The site on this Campylobacterota nucleotidyltransferase poses a mixed chemical problem. Aromatic and aliphatic side chains lie alongside exposed backbone and a cluster of lysines and aspartates, so a binder must cover a greasy surface while accommodating polar groups that would otherwise face water.

Target sequence: MINSNEIILKLKELRPIYEKEGMKLIGIFGSFAKNSATENSDIDILYELDTKKFYERNEGFKSFLRIKEIKEELKNIFKRDIDLCAKSGLSNTGEKYILGNTIYV

Starting minibinder, 74 residues: SLEELEEAILDRVIEYTGGNPSDELATTLRPVVRYIIAMVLSGVKPVSENVREFRSVVDVIAAEDRRDQARRAQ

Predicted starting complex, target first:
């Protein structure tokens, strides 16, 4: 089973590719970050957008459909389900909790 | 505050998607709500055009959320 260190190393490889289009991969959270993942666990990935760059590059509102495509790309790379979570999408309470439990890329 | 406006709009958008939305839906939609507010305030496009595009994206996201929930329940 893939472990959190292997996930982080791969995300570091992918980081410049996505950062070029305006998506910054921040880290992982959830079961893989807590070392409690099973064979059926999703990989929970936290990201942040350079909103001007990402929205302009992906034609405004269609950019949010690009996030769905990136999720599928990562699913194919890691061979398991991916949850992409925008830092800006978290509530204030959720942000505090998630950031405290993130292994950073 | 801008944060209070975002949350109010987000709550209304989630209500309009109907059904039993997942917690993930709010997290997915919040950046979209933030973007529509920025686009309306920019004045670059008519408000009606911004709203039409926003609704189109919300509909796609909500439909995907419903399908994902249905798959997990099986």
């Amino acid at each position: 089973m893939i472990n959190s260190n292997e996930i982080i190393l791969k995300l570091k490889e992918l980081r410049p590719i996505y950062e070029k289009e305006g998506m910054k991969l921040i880290g992982i959270f959830g079961s893989f970050a807590k070392n409690s993942a099973t064979e059926n666990s999703d990989i929970d990935i936290l990201y942040e957008l350079d909103t001007k760059k990402f929205y302009e590059r992906n034609e405004g509102f269609k950019s949010f459909l690009r996030i769905k495509e990136i999720k599928e790309e990562l699913k194919n790379i890691f061979k398991r389900d991916i949850d992409l979570c925008a830092k800006s999408g978290l509530s204030n309470t959720g942000e505090k909790y998630i950031l405290g439990n993130t292994i950073y890329v | 505050s801008l944060e209070e406006l975002e949350e109010a709009i987000l709550d209304r958008v989630i209500e309009y998607t109907g059904g039993n939305p997942s917690d993930e839906l709010a997290t997915t939609l919040r950046p979209v709500v933030r973007y529509i507010i920025a686009m309306v305030l920019s004045g670059v496009k008519p408000v009606s055009e911004n709203v039409r595009e926003f609704r189109s994206v919300v509909d796609v996201i909500a439909a995907e959320d419903r399908r994902d929930q249905a798959r997990r329940a099986q």

All structures and effects on binding are computed, not measured, and may be mistaken.

At the start, binder Val32, Tyr35 and Ile36 in helix 2 and Glu53, Phe54 and Val57 in helix 3 gather around target Phe61, while binder Arg30 and Arg34 hydrogen-bond to the target backbone. Each candidate is made from the current lead, initially this design, and compared with it.

## Candidate 1: I36L

The substitution I36L leaves predicted binding about the same. Isoleucine and leucine at this helix 2 position both rest against target Phe61, although binder Val57 loses touch with target Phe64 in the variant. The ring appears to accept either branching pattern, and the starting design remains the current lead.

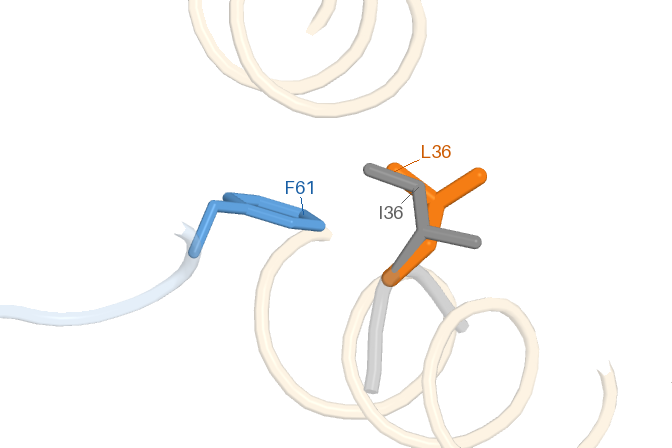
I36L beside target Phe61, with the old side chain in gray, the new one in orange and the target in blue. The close-ups each come from a single predicted structure, whose polar contacts are dashed; the discussion ignores those that don't recur across predictions.

## Candidate 2: R34E and E53R

Together, R34E and E53R come out behind in the prediction. In the current lead, Arg34 hydrogen-bonds to the backbone of target Ser88, and Glu53 lies against target Phe61. The variant cannot be placed reliably, so its contacts are unknown. Either charge reversal could be responsible, and neither is kept.

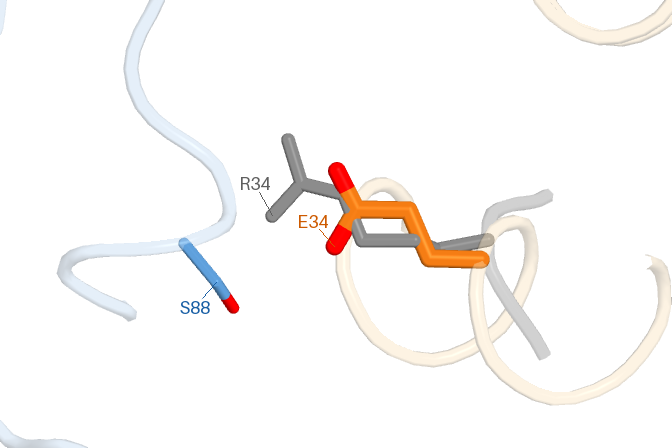
R34E near target Ser88, with the variant laid onto the earlier design's pose.

## Candidate 3: P31L

P31L brings a large predicted gain. Proline in helix 2 touches target Gly89, whereas leucine reaches Phe64, Ala86 and Ser88. Elsewhere, binder Glu24 gains a salt bridge to target Lys71 and contact with Asp83, while binder Val32 leaves target Phe61. Leucine probably fills nonpolar space that proline cannot reach, and restoring a backbone NH may also steady the helix. This candidate becomes the current lead.

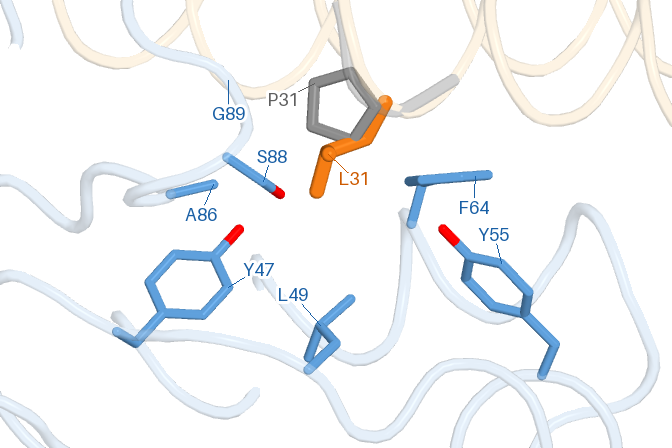
P31L among target Tyr47, Leu49, Tyr55, Phe64, Ala86, Ser88 and Gly89.

## Candidate 4: E24D and T27Q

The pair E24D and T27Q is predicted to weaken binding greatly. In helix 2 of the current lead, Glu24 pairs with target Lys71 and hydrogen-bonds to the Leu84 backbone, despite the like charge of nearby Asp83. Binder Thr27 bonds to the backbone of target Ala86 and nestles among Cys85, Gly89 and Leu90. No dependable pose emerges for the variant. Aspartate may be too short and glutamine too long, but their effects cannot be separated, and both are dropped.

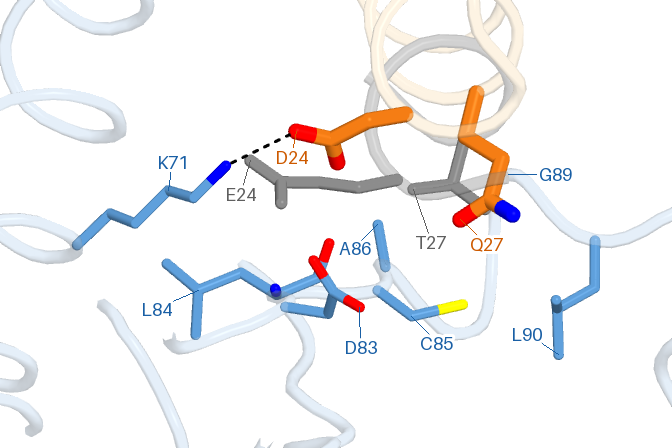
E24D and T27Q with target Lys71, Asp83, Leu84, Cys85, Ala86, Gly89 and Leu90.

## Candidate 5: R30S and V32K

Combining R30S with V32K produces a large predicted loss. Before the change, Arg30 hydrogen-bonds to the backbone of target Gly89 and Val32 sits against target Phe64; afterwards the binder's placement is uncertain. Serine may fall short of that backbone, and lysine would bring bulk and charge to an aromatic surface. Either could matter, and the current lead stands.

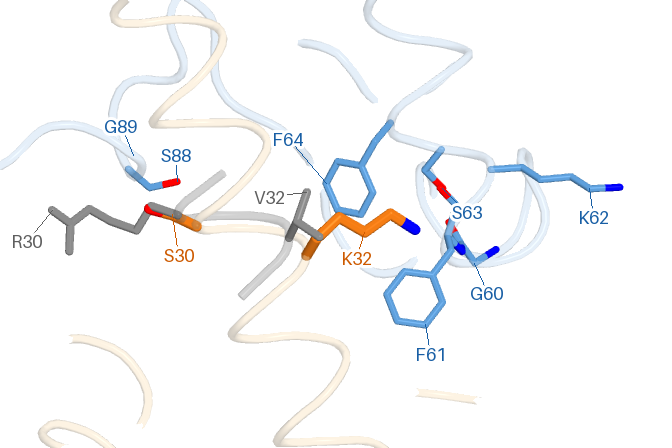
R30S and V32K laid onto the earlier design's pose, near target Phe61, Phe64, Ser88 and Gly89.

## Candidate 6: E24N

With E24N alone, the design comes out far behind in the prediction. Asparagine only grazes target Lys71, Asp83, Leu84 and Cys85, making neither glutamate's salt bridge nor its backbone hydrogen bond. The like-charge pairing with Asp83 disappears, as does one between binder Arg72 and target Lys71, but this relief apparently does not compensate. Glutamate's charge and reach seem to matter here, and Glu24 stays.

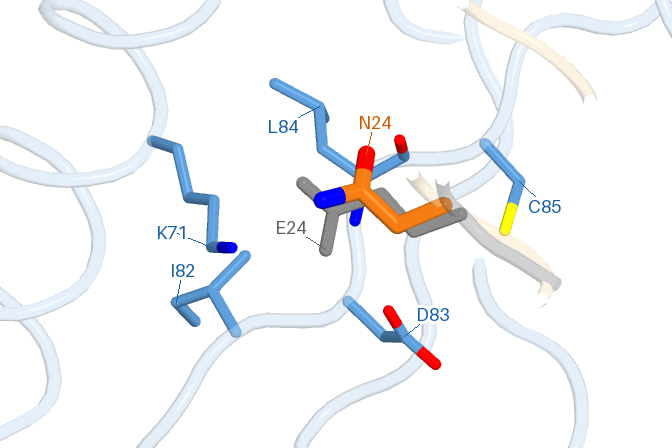
E24N with target Lys71, Ile82, Asp83, Leu84 and Cys85.

## Candidate 7: D68Q

D68Q is predicted to weaken binding sharply. Asp68 in helix 3 forms a salt bridge with target Lys71, the same lysine that binder Glu24 engages. The glutamine variant has no trustworthy modelled position, but a neutral amide cannot reproduce an ion pair, which is a plausible cause. Asp68 is retained.

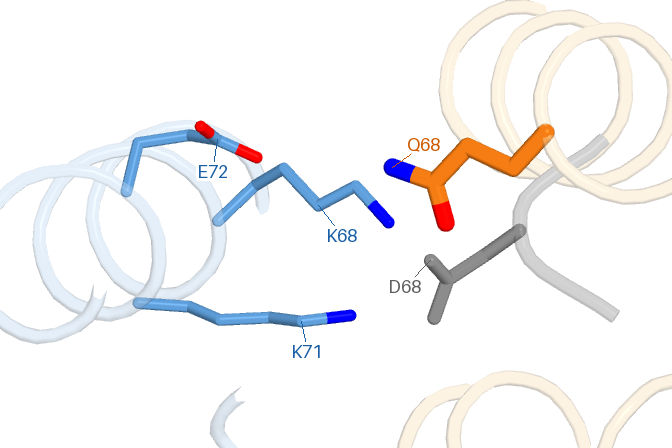
D68Q with target Lys68, Lys71 and Glu72.

## Candidate 8: E24L and T27L

Introducing E24L and T27L gives a large predicted loss. The original side chains hydrogen-bond to the backbone of target Leu84 and Ala86, respectively, and Glu24 also pairs with target Lys71. Leucine can do none of this, and the variant's binding geometry is unresolved. Nonpolar bulk seems a poor match for this stretch of backbone, although T27L is not assessed alone. Neither substitution is carried forward.

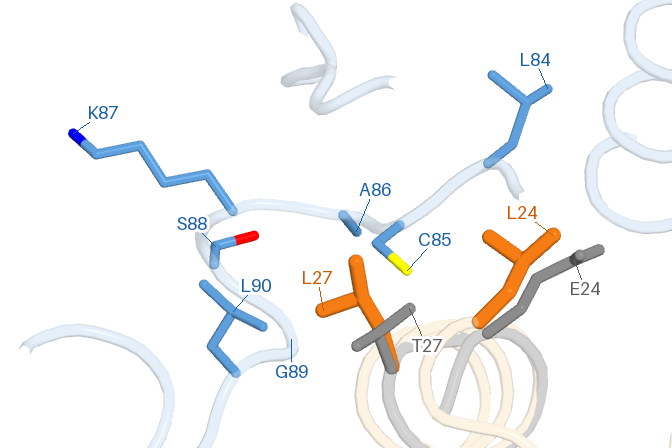
E24L and T27L laid onto the earlier design's pose, along target Leu84 through Leu90.

## Candidate 9: D23L and I36L

D23L with I36L comes out ahead in the prediction. Asp23 in helix 2 scarcely reaches target Cys85, whereas Leu23 settles against both Cys85 and Phe29. Binder position 36 keeps its contact with target Phe61, binder Val32 regains that ring, and binder Arg72 meets target Asp42. Because I36L alone is neutral in the starting design, the gain probably owes more to placing a hydrophobic residue at 23, though D23L is not isolated. Both substitutions enter the current lead.

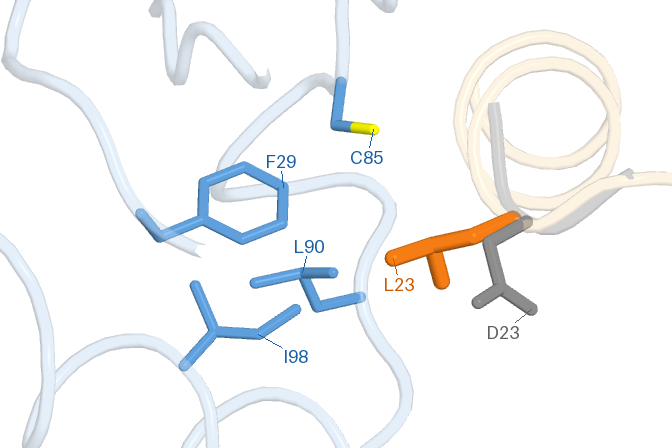
D23L with target Phe29, Cys85, Leu90 and Ile98.

## Candidate 10: L31Y

For L31Y, the result is a predicted loss. Tyrosine preserves leucine's contacts with target Phe64 and Ala86, touches Leu49 and Ser88 as well, and hydrogen-bonds to Glu48. These added contacts do not explain the outcome; the larger, more polar ring may be costly to accommodate. Leu31 remains.

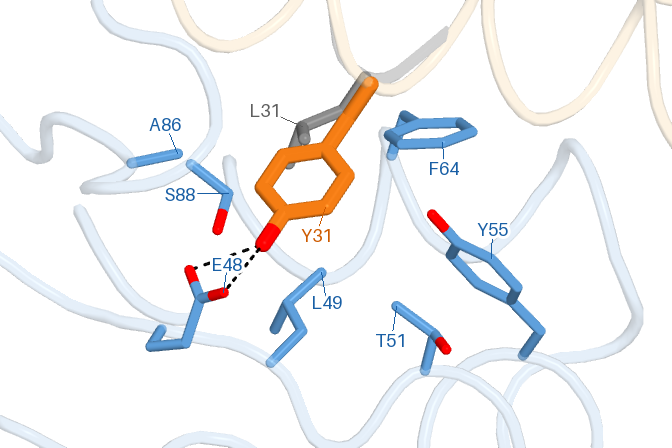
L31Y among target Glu48, Leu49, Thr51, Tyr55, Phe64, Ala86 and Ser88.

## Candidate 11: T27G

T27G is predicted to weaken binding. Threonine bonds to the backbone of target Ala86 and fits against Cys85, Gly89 and Leu90, while glycine merely brushes Gly89. Binder Leu23 picks up target Leu90, apparently too little to make up the difference. The missing side chain is a likely cause, perhaps compounded by glycine's flexibility within a helix. The current lead keeps Thr27.

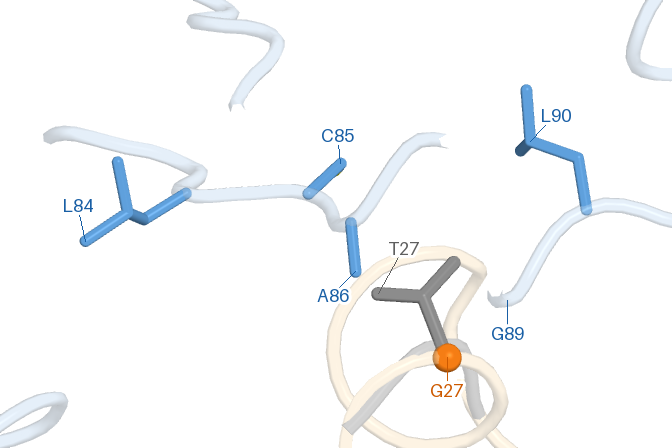
T27G with target Leu84, Cys85, Ala86, Gly89 and Leu90.

## Candidate 12: R34S

R34S finishes about level with the current lead in the prediction. Arginine's hydrogen bond to the backbone of target Ser88 is gone, and serine finds no consistent partner. That bond therefore looks dispensable here, suggesting that its removal alone would not explain the loss with R34E and E53R. Serine is not adopted.

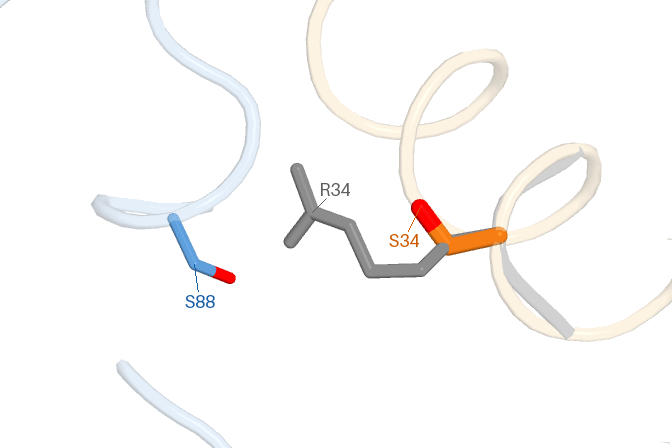
R34S beside target Ser88.

## Candidate 13: A26Y

A26Y makes no appreciable difference to predicted binding. Alanine in helix 2 lies at the fringe of target Gly89, and the much larger tyrosine only skims Gly89, Leu90 and Ser91. The position seems to offer room but little surface to bury, and Ala26 stays.

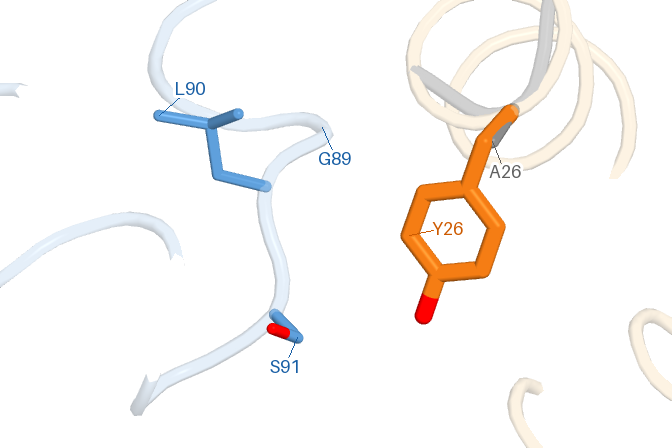
A26Y with target Gly89, Leu90 and Ser91.

## Candidate 14: V32Y

The V32Y variant comes out far behind in the prediction. Like valine, tyrosine contacts target Phe61 and Phe64. Binder Met39 now reaches Phe61, but binder Val57 loses Phe64, and binder Arg72 loses its hydrogen bond to the backbone of target Ile82. These changes suggest that the bulky ring displaces helix 3 from its seat. The substitution is set aside.

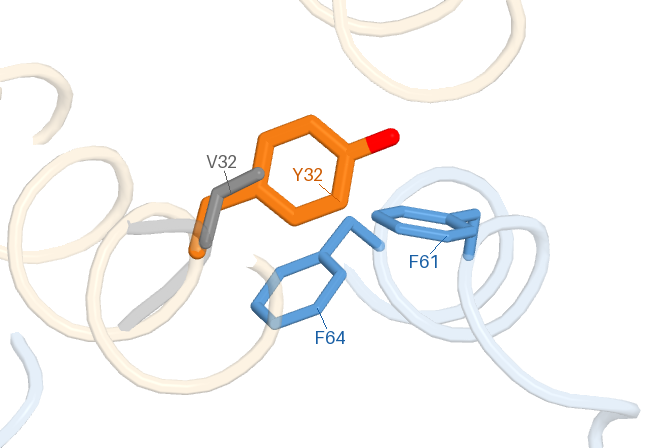
V32Y beside target Phe61 and Phe64.

## Candidate 15: L23M

With L23M, predicted binding is essentially unchanged. Methionine maintains leucine's contacts with target Phe29 and Cys85 and extends to Ile98. Either hydrophobic side chain appears to serve this patch, with the extra reach perhaps offset by methionine's flexibility. Leu23 is kept.

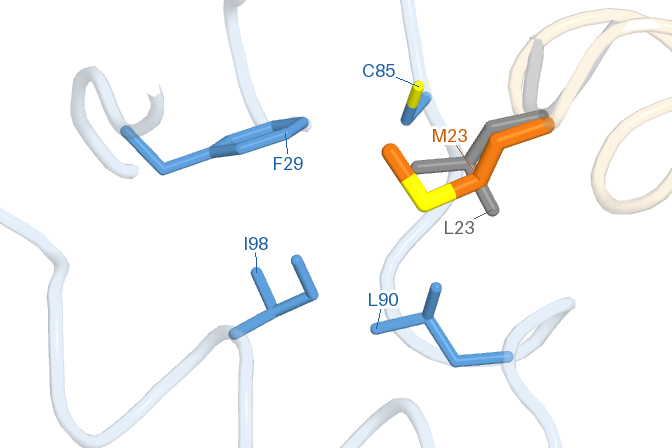
L23M with target Phe29, Cys85, Leu90 and Ile98.

## Candidate 16: V32A

V32A is predicted to strengthen binding. Alanine gives up valine's contact with target Phe61 but still meets Phe64. Meanwhile, binder Thr28 comes against target Phe64, and binder Val57 against target Leu65. A smaller side chain probably lets its neighbours approach more closely, a reading consistent with the losses for tyrosine and for the pair containing lysine. Ala32 joins the current lead.

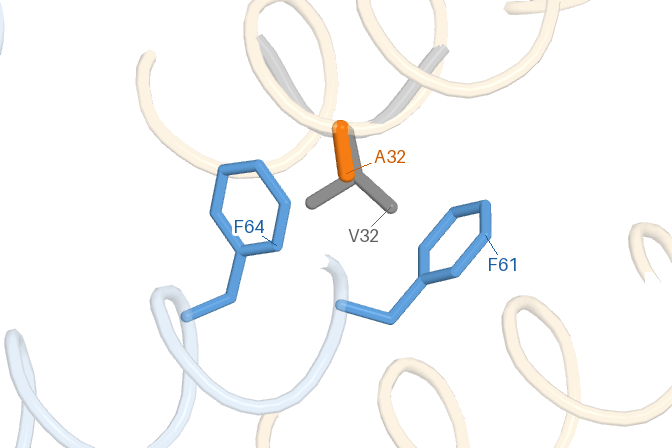
V32A beside target Phe61 and Phe64.

## The resulting design and the target's preferences

The best design overall is candidate 16, which carries D23L, P31L, V32A and I36L. It comes out far ahead of the start in the prediction, with a confidently modelled interface.

Final sequence: SLEELEEAILDRVIEYTGGNPSLELATTLRLAVRYLIAMVLSGVKPVSENVREFRSVVDVIAAEDRRDQARRAQ

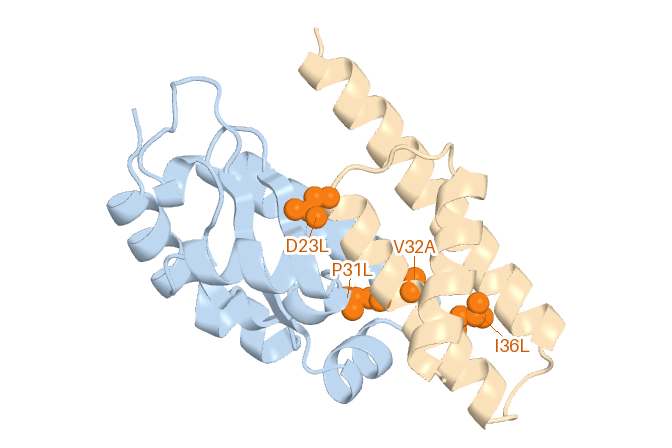
The whole final complex, with the target in pale blue, the binder in pale orange and side chains that differ from the start as orange spheres.

On the nonpolar surfaces, the predictions favor hydrophobic side chains of matched size: leucine at binder position 31 against target Phe64 and Ala86, a small alanine at 32, and leucine or methionine at 23 against target Phe29 and Cys85. Binder Tyr35, Phe54 and Val57 surround target Phe61, together with leucine or isoleucine at 36.

Among polar contacts, they favor binder Glu24 and Asp68 paired with target Lys71, and binder Glu24 and Thr27 hydrogen-bonded to the target backbone at Leu84 and Ala86. In the final model, binder Arg30 also bonds to the backbone of target Gly89, and binder Arg71 and Arg72 form salt bridges with the target's aspartates, although none of these arginines is varied alone. Binder positions 26 and 34 appear more permissive, accepting tyrosine and serine, respectively.

The predictions argue against neutralizing the acids at 24 or 68, removing the side chain at 27, and placing tyrosine at 31 or, especially, 32.